Editing an antibody against the gas vesicle protein GvpO

The target is the gas vesicle synthesis protein GvpO from Clostridium, possibly a single domain of it. The binder is an antibody Fv with a heavy chain (HC) and a light chain (LC).

Target sequence: MLMVSIINSVNKFFEEVLEEKCRILGVVKDGENWKSICEVQIDPEYTTRKGIGDMVEIYNVYLDDKQEIVGYEVVSTQRRAMENNGFI

Starting antibody: VH: EVQLVESGGGVVQPGGSLRLSCAASGFEFQFFNVSWIRQAPGKGLEWVSGISSLGNPKYYRDSVKGRFTISRDNSRKTLYLQMNSLRAEDTAVYYCARELRASPPGSAFDYWGQGTTVTVSS VL: DIVMTQTPLSLPVTPGEPASISCRSNQDLVDSNGIDNLEWYLQKPGQSPRLLIYKDGIQYSGVPDRFSGSGAGTDFTLRISRVEAEDVGVYYCMQSLQLPYTFGQGTKVDIK

Predicted complex (target, then binder):
């Protein structure tokens, strides 16, 4: 399955090349190529010590028409949204 | 095992040129930003130039802009620094260093080469 | 350019005792997410620098637990809880908030 190939390639890239565990948020087609949107959690022990809450780095990961990784970029660092009841 | 090996240092007169190389192995070089960082004899560390994993953008400290050109060849897993119009104050050990990852803001340097020595003297 | 100032510049130590190195910047190093963009490196005699701490608190893989970073804003401290003989060398802080990246002058740690 094409989607399974993309997911496996992205997970393998993070684990073997970046040495991080990612969560894949989405995969979109980009012409003949692909883009995956991923997040990596910043160390919770660190963010707790800094008092800044649960933080993630957002990645764009670019794949070619053979589902091979050709590049990535770190797009932003963001707080993961708090859900339920909306209290701030 | 991650390795970075610099070469191309030497002795040159003021106004001369040298080209430094840094050979990378043990990691997927094409996915990492890399920099040149130098250390003058008996002095501290000074960041010189950096280049993104894709080859652009390229960055320079002001004192080397227009004289130094950073480049990379991802197929050969090699980083380069072309140094022209060399001055005595460019005398240093030049290190090649890998960023831990490309993240905004900048990133730490987790692997460094052994350095190559550039001496500019008459 | 962000100016990084280390104190002391020379730090004689006794093995088994704690040691601290201060790093001060002339600008805030915290980014909009509350992350401090401050790194610590050790350069042992005759060696290349090695990363100890990044983002003022994340210990790099393989670095002994006796090394820790703390601080905020413009004032940062590297602490060695129990100094060992292999900890001698020159310690550098670096800001990674903006280009050009800049280092402190170094703190030479040596056995008394």
């Amino acid at each position: 399955m094409l989607m399974v190939s993309i997911i496996n390639s992205v997970n393998k890239f993070f684990e073997e090349v970046l040495e991080e565990k990612c969560r894949i948020l989405g995969v979109v087609k980009d012409g003949e190529n692909w883009k995956s949107i991923c997040e990596v959690q910043i160390d919770p022990e660190y963010t707790t010590r800094k008092g800044i809450g649960d933080m993630v780095e957002i990645y764009n990961v670019y794949l070619d028409d053979k589902q091979e990784i050709v590049g990535y970029e770190v797009v932003s660092t963001q707080r993961r949204a708090m859900e339920n009841n909306g209290f701030i | 095992e991650v390795q970075l090996v610099e070469s191309g240092g030497g002795v040159v007169q003021p106004g001369g040129s040298l080209r430094l190389s840094c050979a990378a192995s043990g990691f997927e070089f094409q996915f990492f930003n890399v920099s040149w960082i130098r250390q003058a004899p008996g002095k501290g560390l000074e960041w010189v130039s950096g280049i993104s994993s894709l080859g652009n953008p390229k960055y320079y400290r002001d004192s080397v802009k227009g004289r130094f050109t950073i480049s990379r060849d991802n197929s050969r897993k090699t980083l380069y620094l072309q140094m022209n119009s060399l001055r005595a104050e460019d005398t240093a050990v030049y290190y090649c260093a890998r960023e831990l990852r490309a993240s905004p803001p900048g990133s730490a340097f987790d692997y460094w080469g052994q350095g190559t020595t550039v001496t500019v003297s008459s | 350019d962000i100016v990084m100032t280390q104190t002391p510049l020379s730090l004689p130590v006794t093995p088994g005792e704690p040691a601290s190195i201060s790093c001060r910047s002339n600008q805030d190093l915290v980014d909009s997410n509350g992350i401090d963009n401050l790194e610590w490196y050790l350069q042992k005699p005759g060696q290349s620098p090695r990363l100890l701490i990044y983002k003022d608190g994340i210990q790099y893989s393989g670095v002994p637990d006796r090394f820790s970073g703390s601080g905020a804003g413009t004032d940062f401290t590297l602490r060695i809880s129990r100094v060992e003989a292999e900890d001698v060398g020159v310690y550098y802080c670096m800001q990674s908030l903006q280009l050009p990246y800049t280092f402190g002058q170094g703190t030479k740690v040596d056995i008394k």

The site spans helices, strands and loops. At the start, the HC meets hydrophobic residues around Phe13, Val17 and Tyr72, along with the acidic Glu20 and Glu57. The LC faces Tyr46, Arg49, Lys50, Met55 and Thr77. Antibody residues always carry HC or LC and are numbered sequentially along each chain; unlabelled residues belong to the target.

Every structure here is computed, and every binding outcome is inferred from those structures rather than measured. Each candidate is built on and compared with the parent, the best design so far.

1. Q: LC Asp36 forms a salt bridge with Lys50, LC Lys55 touches and hydrogen-bonds to Tyr46, and LC Ile58 also rests against Tyr46. What happens with LC aspartate 36 to asparagine, lysine 55 to glycine and isoleucine 58 to asparagine? A: Predicted affinity is much lower, and no reliable pose emerges. Removing a charge pair and hydrophobic cover for Tyr46 together may be too costly.

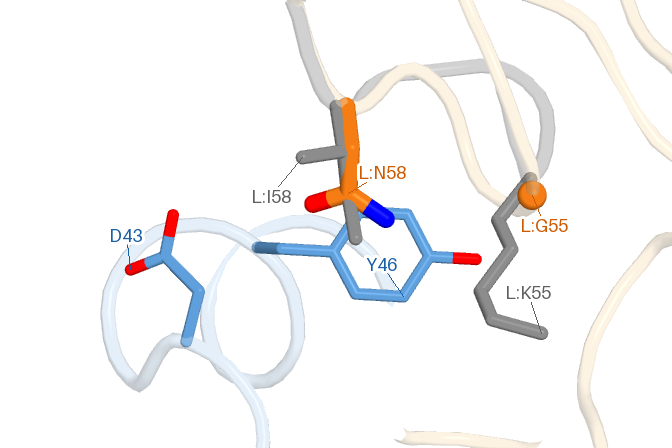
LC lysine 55 to glycine and isoleucine 58 to asparagine, overlaid on the parent's pose near Asp43 and Tyr46, with old side chains gray, new ones orange and target residues blue. Dashes in these pictures mark polar contacts in a single prediction; only those that persist from model to model count as bonds in the text.

2. Q: HC Phe32 sits against Val17, LC Ile35 grazes Tyr46 and nearby residues, and LC Asp56 pairs with Lys50. How do HC phenylalanine 32 to leucine, LC isoleucine 35 to leucine and LC aspartate 56 to tyrosine fare? A: The candidate has lower predicted affinity and an uncertain pose. Tyrosine cannot supply the salt bridge, which is one possible cause.

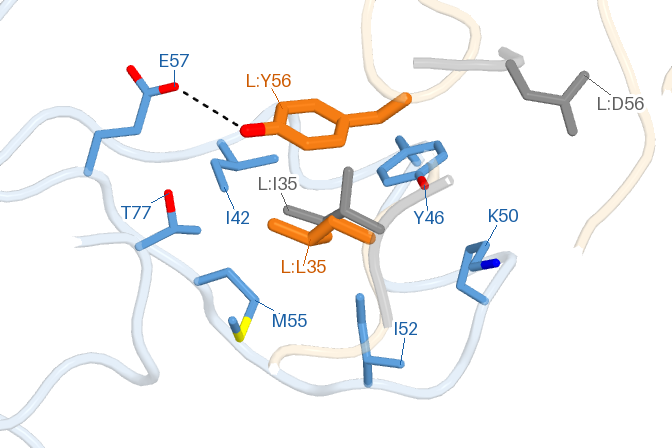
LC isoleucine 35 to leucine and aspartate 56 to tyrosine, with Ile42, Tyr46, Lys50 and Thr77.

3. Q: HC Phe31 nestles among Phe13, Val17 and Ile69 through Tyr72, while HC Pro104 touches Val74. What comes of HC phenylalanine 31 to isoleucine and proline 104 to valine? A: Predicted affinity falls sharply, with no dependable pose. A branched side chain may fill that hydrophobic patch less well than a flat ring, though losing proline could also loosen the loop.

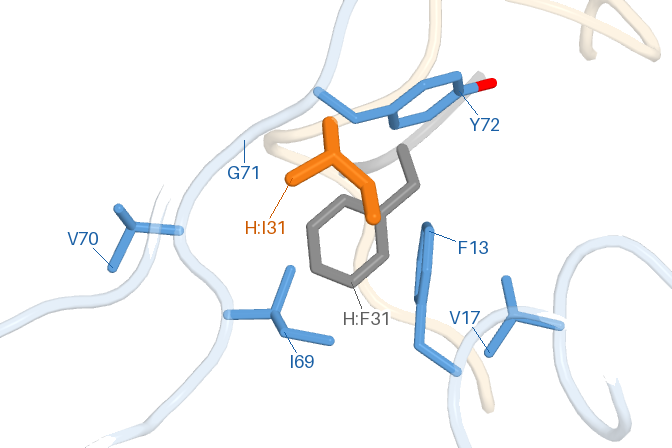
HC phenylalanine 31 to isoleucine, with Phe13, Val17 and Tyr72.

4. Q: HC Ala102 brushes Tyr72 and Val74, and LC Gln59 has no consistent target contact. What about HC alanine 102 to serine with LC glutamine 59 to arginine? A: Predicted affinity is essentially unchanged, so the parent stays. The serine brushes the same residues and the arginine finds no lasting partner, leaving the interface much as it was.

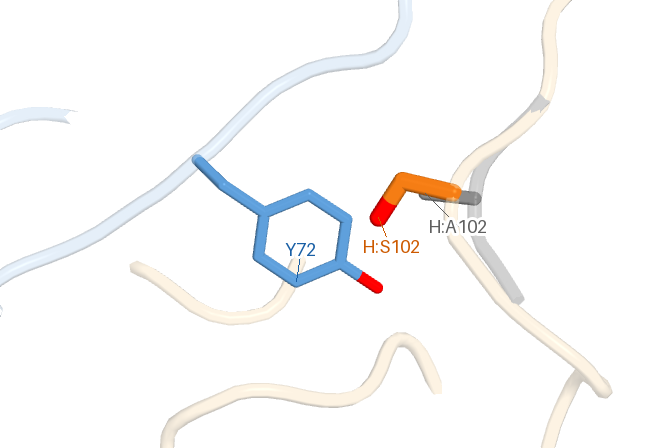
HC alanine 102 to serine, with Tyr72.

5. Q: HC Phe31 occupies the patch by Phe13, HC Ser103 skims Glu57 and Val74, and HC Pro104 meets Val74. What follows from HC phenylalanine 31 to methionine, serine 103 to aspartate and proline 104 to threonine? A: Much lower predicted affinity, and an unresolved pose. Losing the ring is again a suspect, as is placing a negative charge near Glu57.

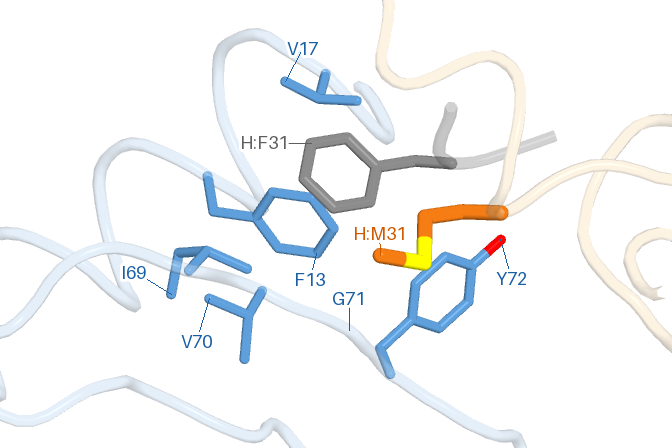
HC phenylalanine 31 to methionine, with Phe13, Val17 and Tyr72.

6. Q: HC Ala102 lightly contacts Tyr72 and Val74, and LC Asp56 bridges to Lys50. How does HC alanine 102 to serine combine with LC aspartate 56 to tyrosine? A: Predicted affinity is lower. The serine hydrogen-bonds to Tyr72, while the tyrosine leans on Ile42 and Tyr46 and hydrogen-bonds to Glu57. However, the salt bridge goes, as do LC Gly71's bond to Lys50 and LC Lys55's packing with Tyr46. Since the serine appeared harmless in candidate 4, the tyrosine is the likelier cause.

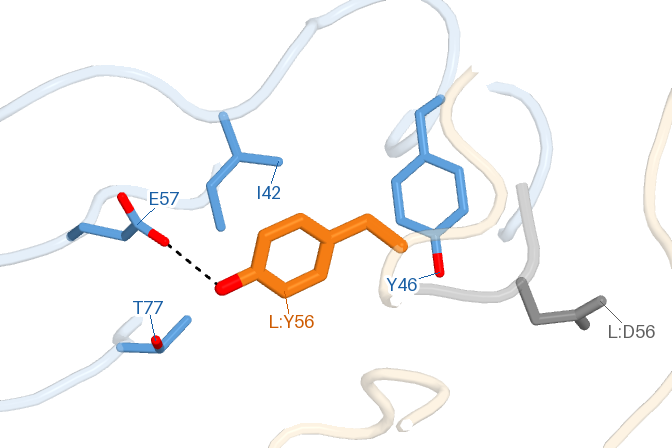
LC aspartate 56 to tyrosine, with the parent overlaid on the new pose near Ile42, Tyr46 and Glu57.

7. Q: HC Phe31 lies against Phe13 and its neighbours, and LC Lys55 and LC Ile58 contact Tyr46. What happens with HC phenylalanine 31 to tryptophan, LC lysine 55 to valine and LC isoleucine 58 to glutamine? A: Predicted affinity drops steeply, and the antibody cannot be placed reliably. Tryptophan may be too bulky, but the Tyr46 contacts are disturbed too.

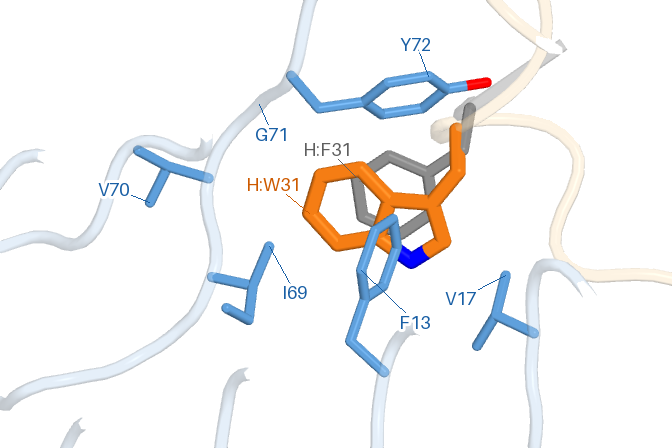
HC phenylalanine 31 to tryptophan, with Phe13, Val17 and Tyr72.

8. Q: HC Glu28 touches Val17, LC Asn33 contacts Met55 and hydrogen-bonds to the Thr77 backbone, and LC Ile35 grazes Ile42, Tyr46, Ile52 and Thr77. How do HC glutamate 28 to threonine, LC asparagine 33 to aspartate and LC isoleucine 35 to valine fare? A: This candidate is lower in predicted affinity. The aspartate keeps Thr77 but loses Met55, the threonine hardly reaches Val17, and the valine only skims Tyr46. Thinner packing may outweigh a new salt bridge between LC Lys55 and Glu57.

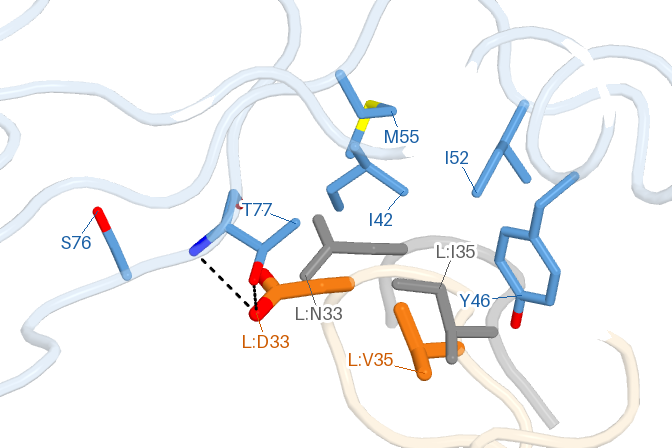
LC asparagine 33 to aspartate and isoleucine 35 to valine, with Tyr46, Met55 and Thr77.

9. Q: LC Lys55 and LC Ile58 both lie against Tyr46. What comes of LC lysine 55 to glycine and isoleucine 58 to phenylalanine? A: Predicted affinity is far lower, without a trustworthy pose. Glycine removes a side chain and adds flexibility, for which an aromatic neighbour apparently does not compensate.

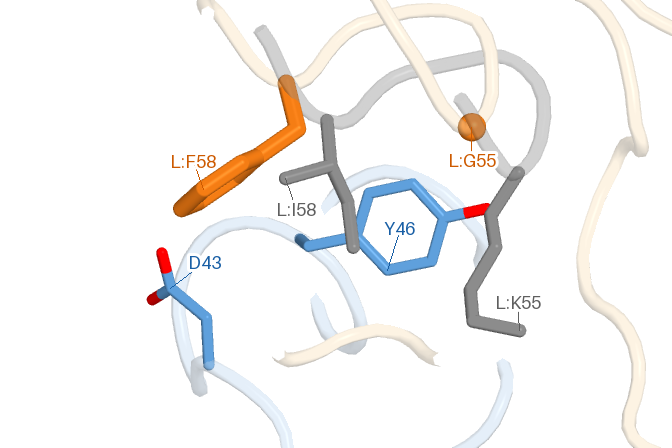
LC lysine 55 to glycine and isoleucine 58 to phenylalanine, with Asp43 and Tyr46.

10. Q: HC Ser103 just reaches Glu57 and Val74, and LC Ile58 rests on Tyr46. What about HC serine 103 to phenylalanine with LC isoleucine 58 to glutamate? A: The result is lower predicted affinity and a doubtful pose. The ring may crowd the interface, and glutamate may be repelled by nearby Asp43.

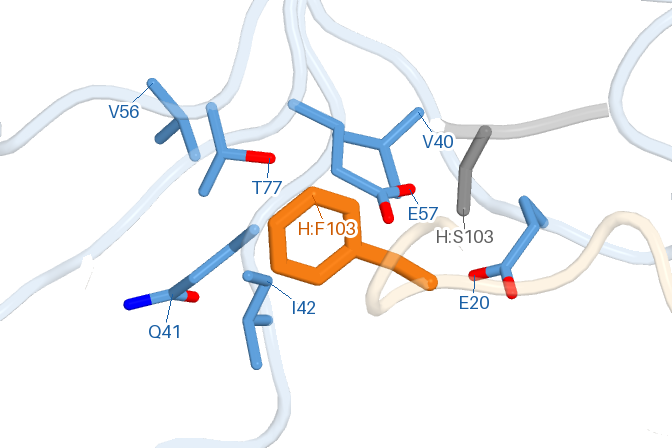
HC serine 103 to phenylalanine, overlaid on the parent's pose near Glu20, Ile42 and Glu57.

11. Q: HC Leu100 has no lasting target contact, and LC Ile58 touches Tyr46. What follows from HC leucine 100 to arginine and LC isoleucine 58 to methionine? A: Predicted affinity is higher, and this becomes the parent. The methionine reaches both Asp43 and Tyr46, and HC Arg101 gains a hydrogen bond to the Leu18 backbone. A flexible hydrophobic chain plausibly suits this spot. The new arginine finds no steady partner, though its charge could help near the target's glutamates.

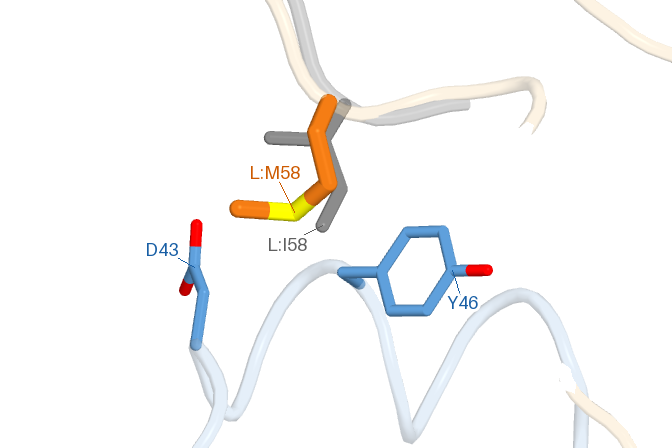
LC isoleucine 58 to methionine, with Asp43 and Tyr46.

12. Q: HC Phe32 contacts Val17, and HC Pro104 now only grazes Val74. How do HC phenylalanine 32 to tryptophan and proline 104 to aspartate fare? A: Predicted affinity ends up lower. The tryptophan trades Val17 for Leu18, and the aspartate makes no consistent contact. The larger ring may fit less well, or the added charge may be unwelcome near an acidic surface.

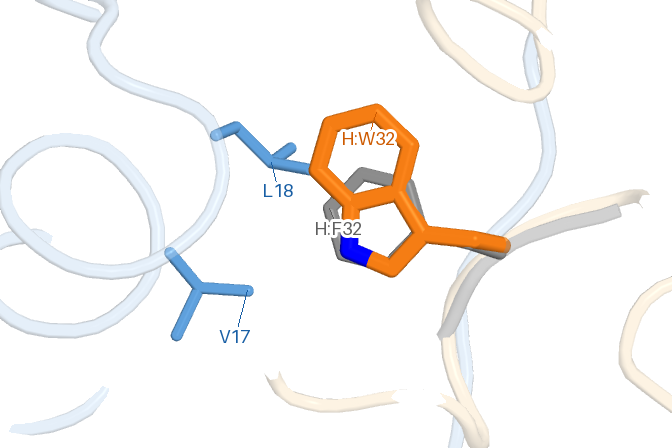
HC phenylalanine 32 to tryptophan, with Val17 and Leu18.

13. Q: HC Leu54 lacks a steady contact, HC Ala102 now touches Tyr72 and bonds to it through its backbone, and HC Pro104 brushes Val74. What happens with HC leucine 54 to phenylalanine, alanine 102 to serine and proline 104 to serine? A: With higher predicted affinity, this candidate becomes the parent. The phenylalanine reaches Tyr62 and Gly71, HC Ser102 adds a backbone-to-backbone hydrogen bond with Val74, and HC Ser104 still only brushes Val74. LC Ile35 also settles against Tyr46. Extra packing and a loop better aligned with the strand may both contribute.

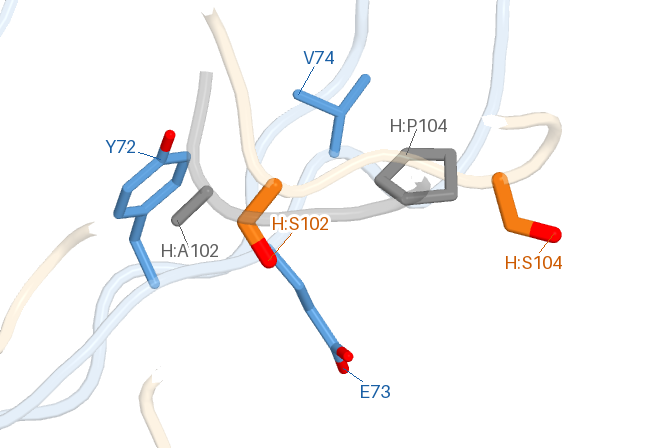
HC alanine 102 to serine and proline 104 to serine, with Tyr72, Glu73 and Val74.

14. Q: HC Arg101 pairs with Glu20, hydrogen-bonds to Tyr59 and the Leu18 backbone, and lies against Leu18 and Tyr72. LC Met58 touches Asp43 and Tyr46. What comes of HC arginine 101 to lysine and LC methionine 58 to lysine? A: Predicted affinity is much lower. LC Lys58 keeps Tyr46 and forms a salt bridge with Asp43, but HC Lys101 retains only its packing with Leu18. Charge alone seems insufficient there, probably because arginine's broad, flat tip can bond in several directions.

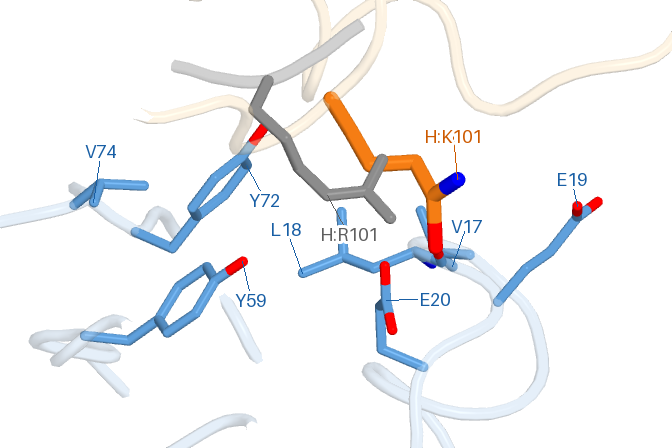
HC arginine 101 to lysine, with Leu18, Glu20, Tyr59 and Tyr72.

15. Q: LC Asn33 contacts Met55 and Thr77, and LC Asp36 pairs with Lys50. How do LC asparagine 33 to aspartate and aspartate 36 to asparagine fare together? A: Predicted affinity is much higher, making this the new parent. The pose shifts: LC Asp33 hydrogen-bonds to Ser76 and the Thr77 backbone, while LC Asn36 has no steady contact. HC Arg100 now pairs with Glu57, and LC Ile35 moves from Tyr46 to Met55 and Thr77. Each edit appeared earlier in a losing candidate, so the benefit may depend on their pairing or on the edits inherited since.

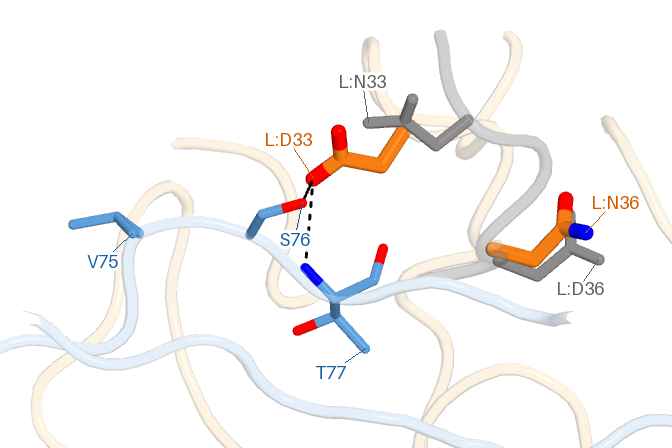
LC asparagine 33 to aspartate and aspartate 36 to asparagine, with the parent overlaid on the new pose near Ser76 and Thr77.

16. Q: HC Phe32 touches Val17 and Leu18, HC Arg101 bonds to Leu18, Glu20 and Tyr59, and LC Ile35 lies against Met55 and Thr77 through Arg79. What about HC phenylalanine 32 to arginine, HC arginine 101 to asparagine and LC isoleucine 35 to threonine? A: Predicted affinity plunges, and no convincing pose remains. Hydrophobic contacts turn polar while the central arginine becomes short and neutral, and any of these changes could be responsible.

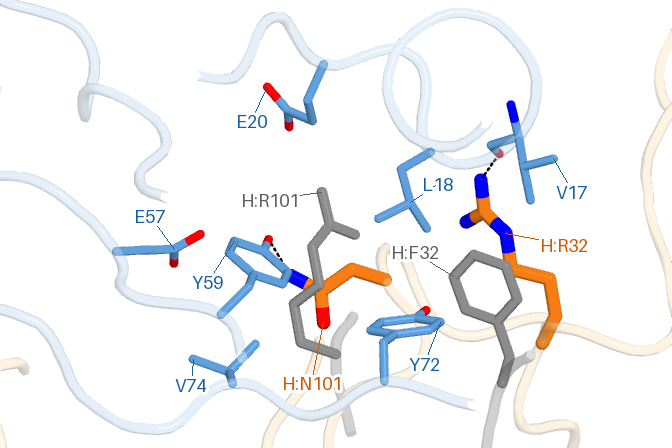
HC phenylalanine 32 to arginine and arginine 101 to asparagine, with Val17, Leu18, Glu20 and Tyr59.

17. Q: HC Glu28 rests against Val17, and HC Arg100 pairs with Glu57. What follows from HC glutamate 28 to tryptophan and arginine 100 to phenylalanine? A: The candidate has far lower predicted affinity. The tryptophan keeps Val17, but the phenylalanine finds no partner. HC Arg101 takes over Glu57, giving up its Leu18 backbone bond and its packing with Tyr72 and Val74. This suggests that HC Arg100 frees its neighbour to make those contacts.

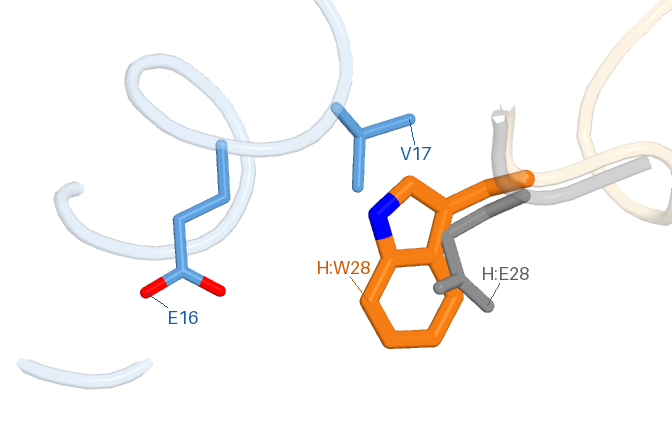
HC glutamate 28 to tryptophan, with Glu16 and Val17.

The best design overall is candidate 15, with much higher predicted affinity than the start and a confidently modelled interface. It carries HC Phe54, Arg100, Ser102 and Ser104, plus LC Asp33, Asn36 and Met58.

Final antibody: VH: EVQLVESGGGVVQPGGSLRLSCAASGFEFQFFNVSWIRQAPGKGLEWVSGISSFGNPKYYRDSVKGRFTISRDNSRKTLYLQMNSLRAEDTAVYYCARERRSSSPGSAFDYWGQGTTVTVSS VL: DIVMTQTPLSLPVTPGEPASISCRSNQDLVDSDGINNLEWYLQKPGQSPRLLIYKDGMQYSGVPDRFSGSGAGTDFTLRISRVEAEDVGVYYCMQSLQLPYTFGQGTKVDIK

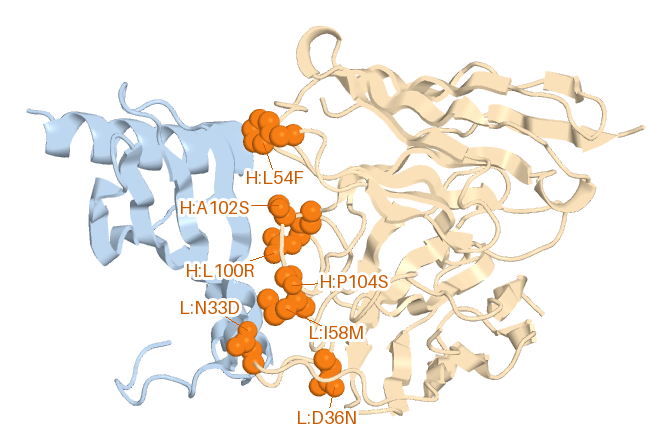
The final complex, with the target pale blue, the antibody pale orange and side chains that differ from the start as orange spheres.

So what does GvpO want? Because the edits came in groups, the case for any one residue is an inference. On the HC, the predictions favor phenylalanines at 31 and 32 over the patch formed by Phe13, Val17 and Leu18, with another at 54 against Gly71. They favor arginines at 100 and 101, the first for Glu57 and the second for Glu20, Tyr59 and the Leu18 backbone. Small residues at HC 102 and 103 let the loop lie along Tyr72 and Val74.

On the LC, they favor aspartate at 33 beside Ser76 and Thr77, paired with a neutral asparagine at 36. Isoleucine at 35 covers Met55 and Thr77 through Arg79, and methionine at 58 lies against Ile42, Tyr46, Thr47 and Met55. The early salt bridges to Lys50 appear dispensable in the final pose, where framework residue LC Asp65 pairs with Arg49.

The predictions argue against replacing HC Phe31, HC Phe32 or either arginine, even with similar residues. They also disfavor acidic residues at HC 103 and 104, tyrosine at LC 56, smaller side chains at LC 35 and 55, and polar or charged ones at LC 58.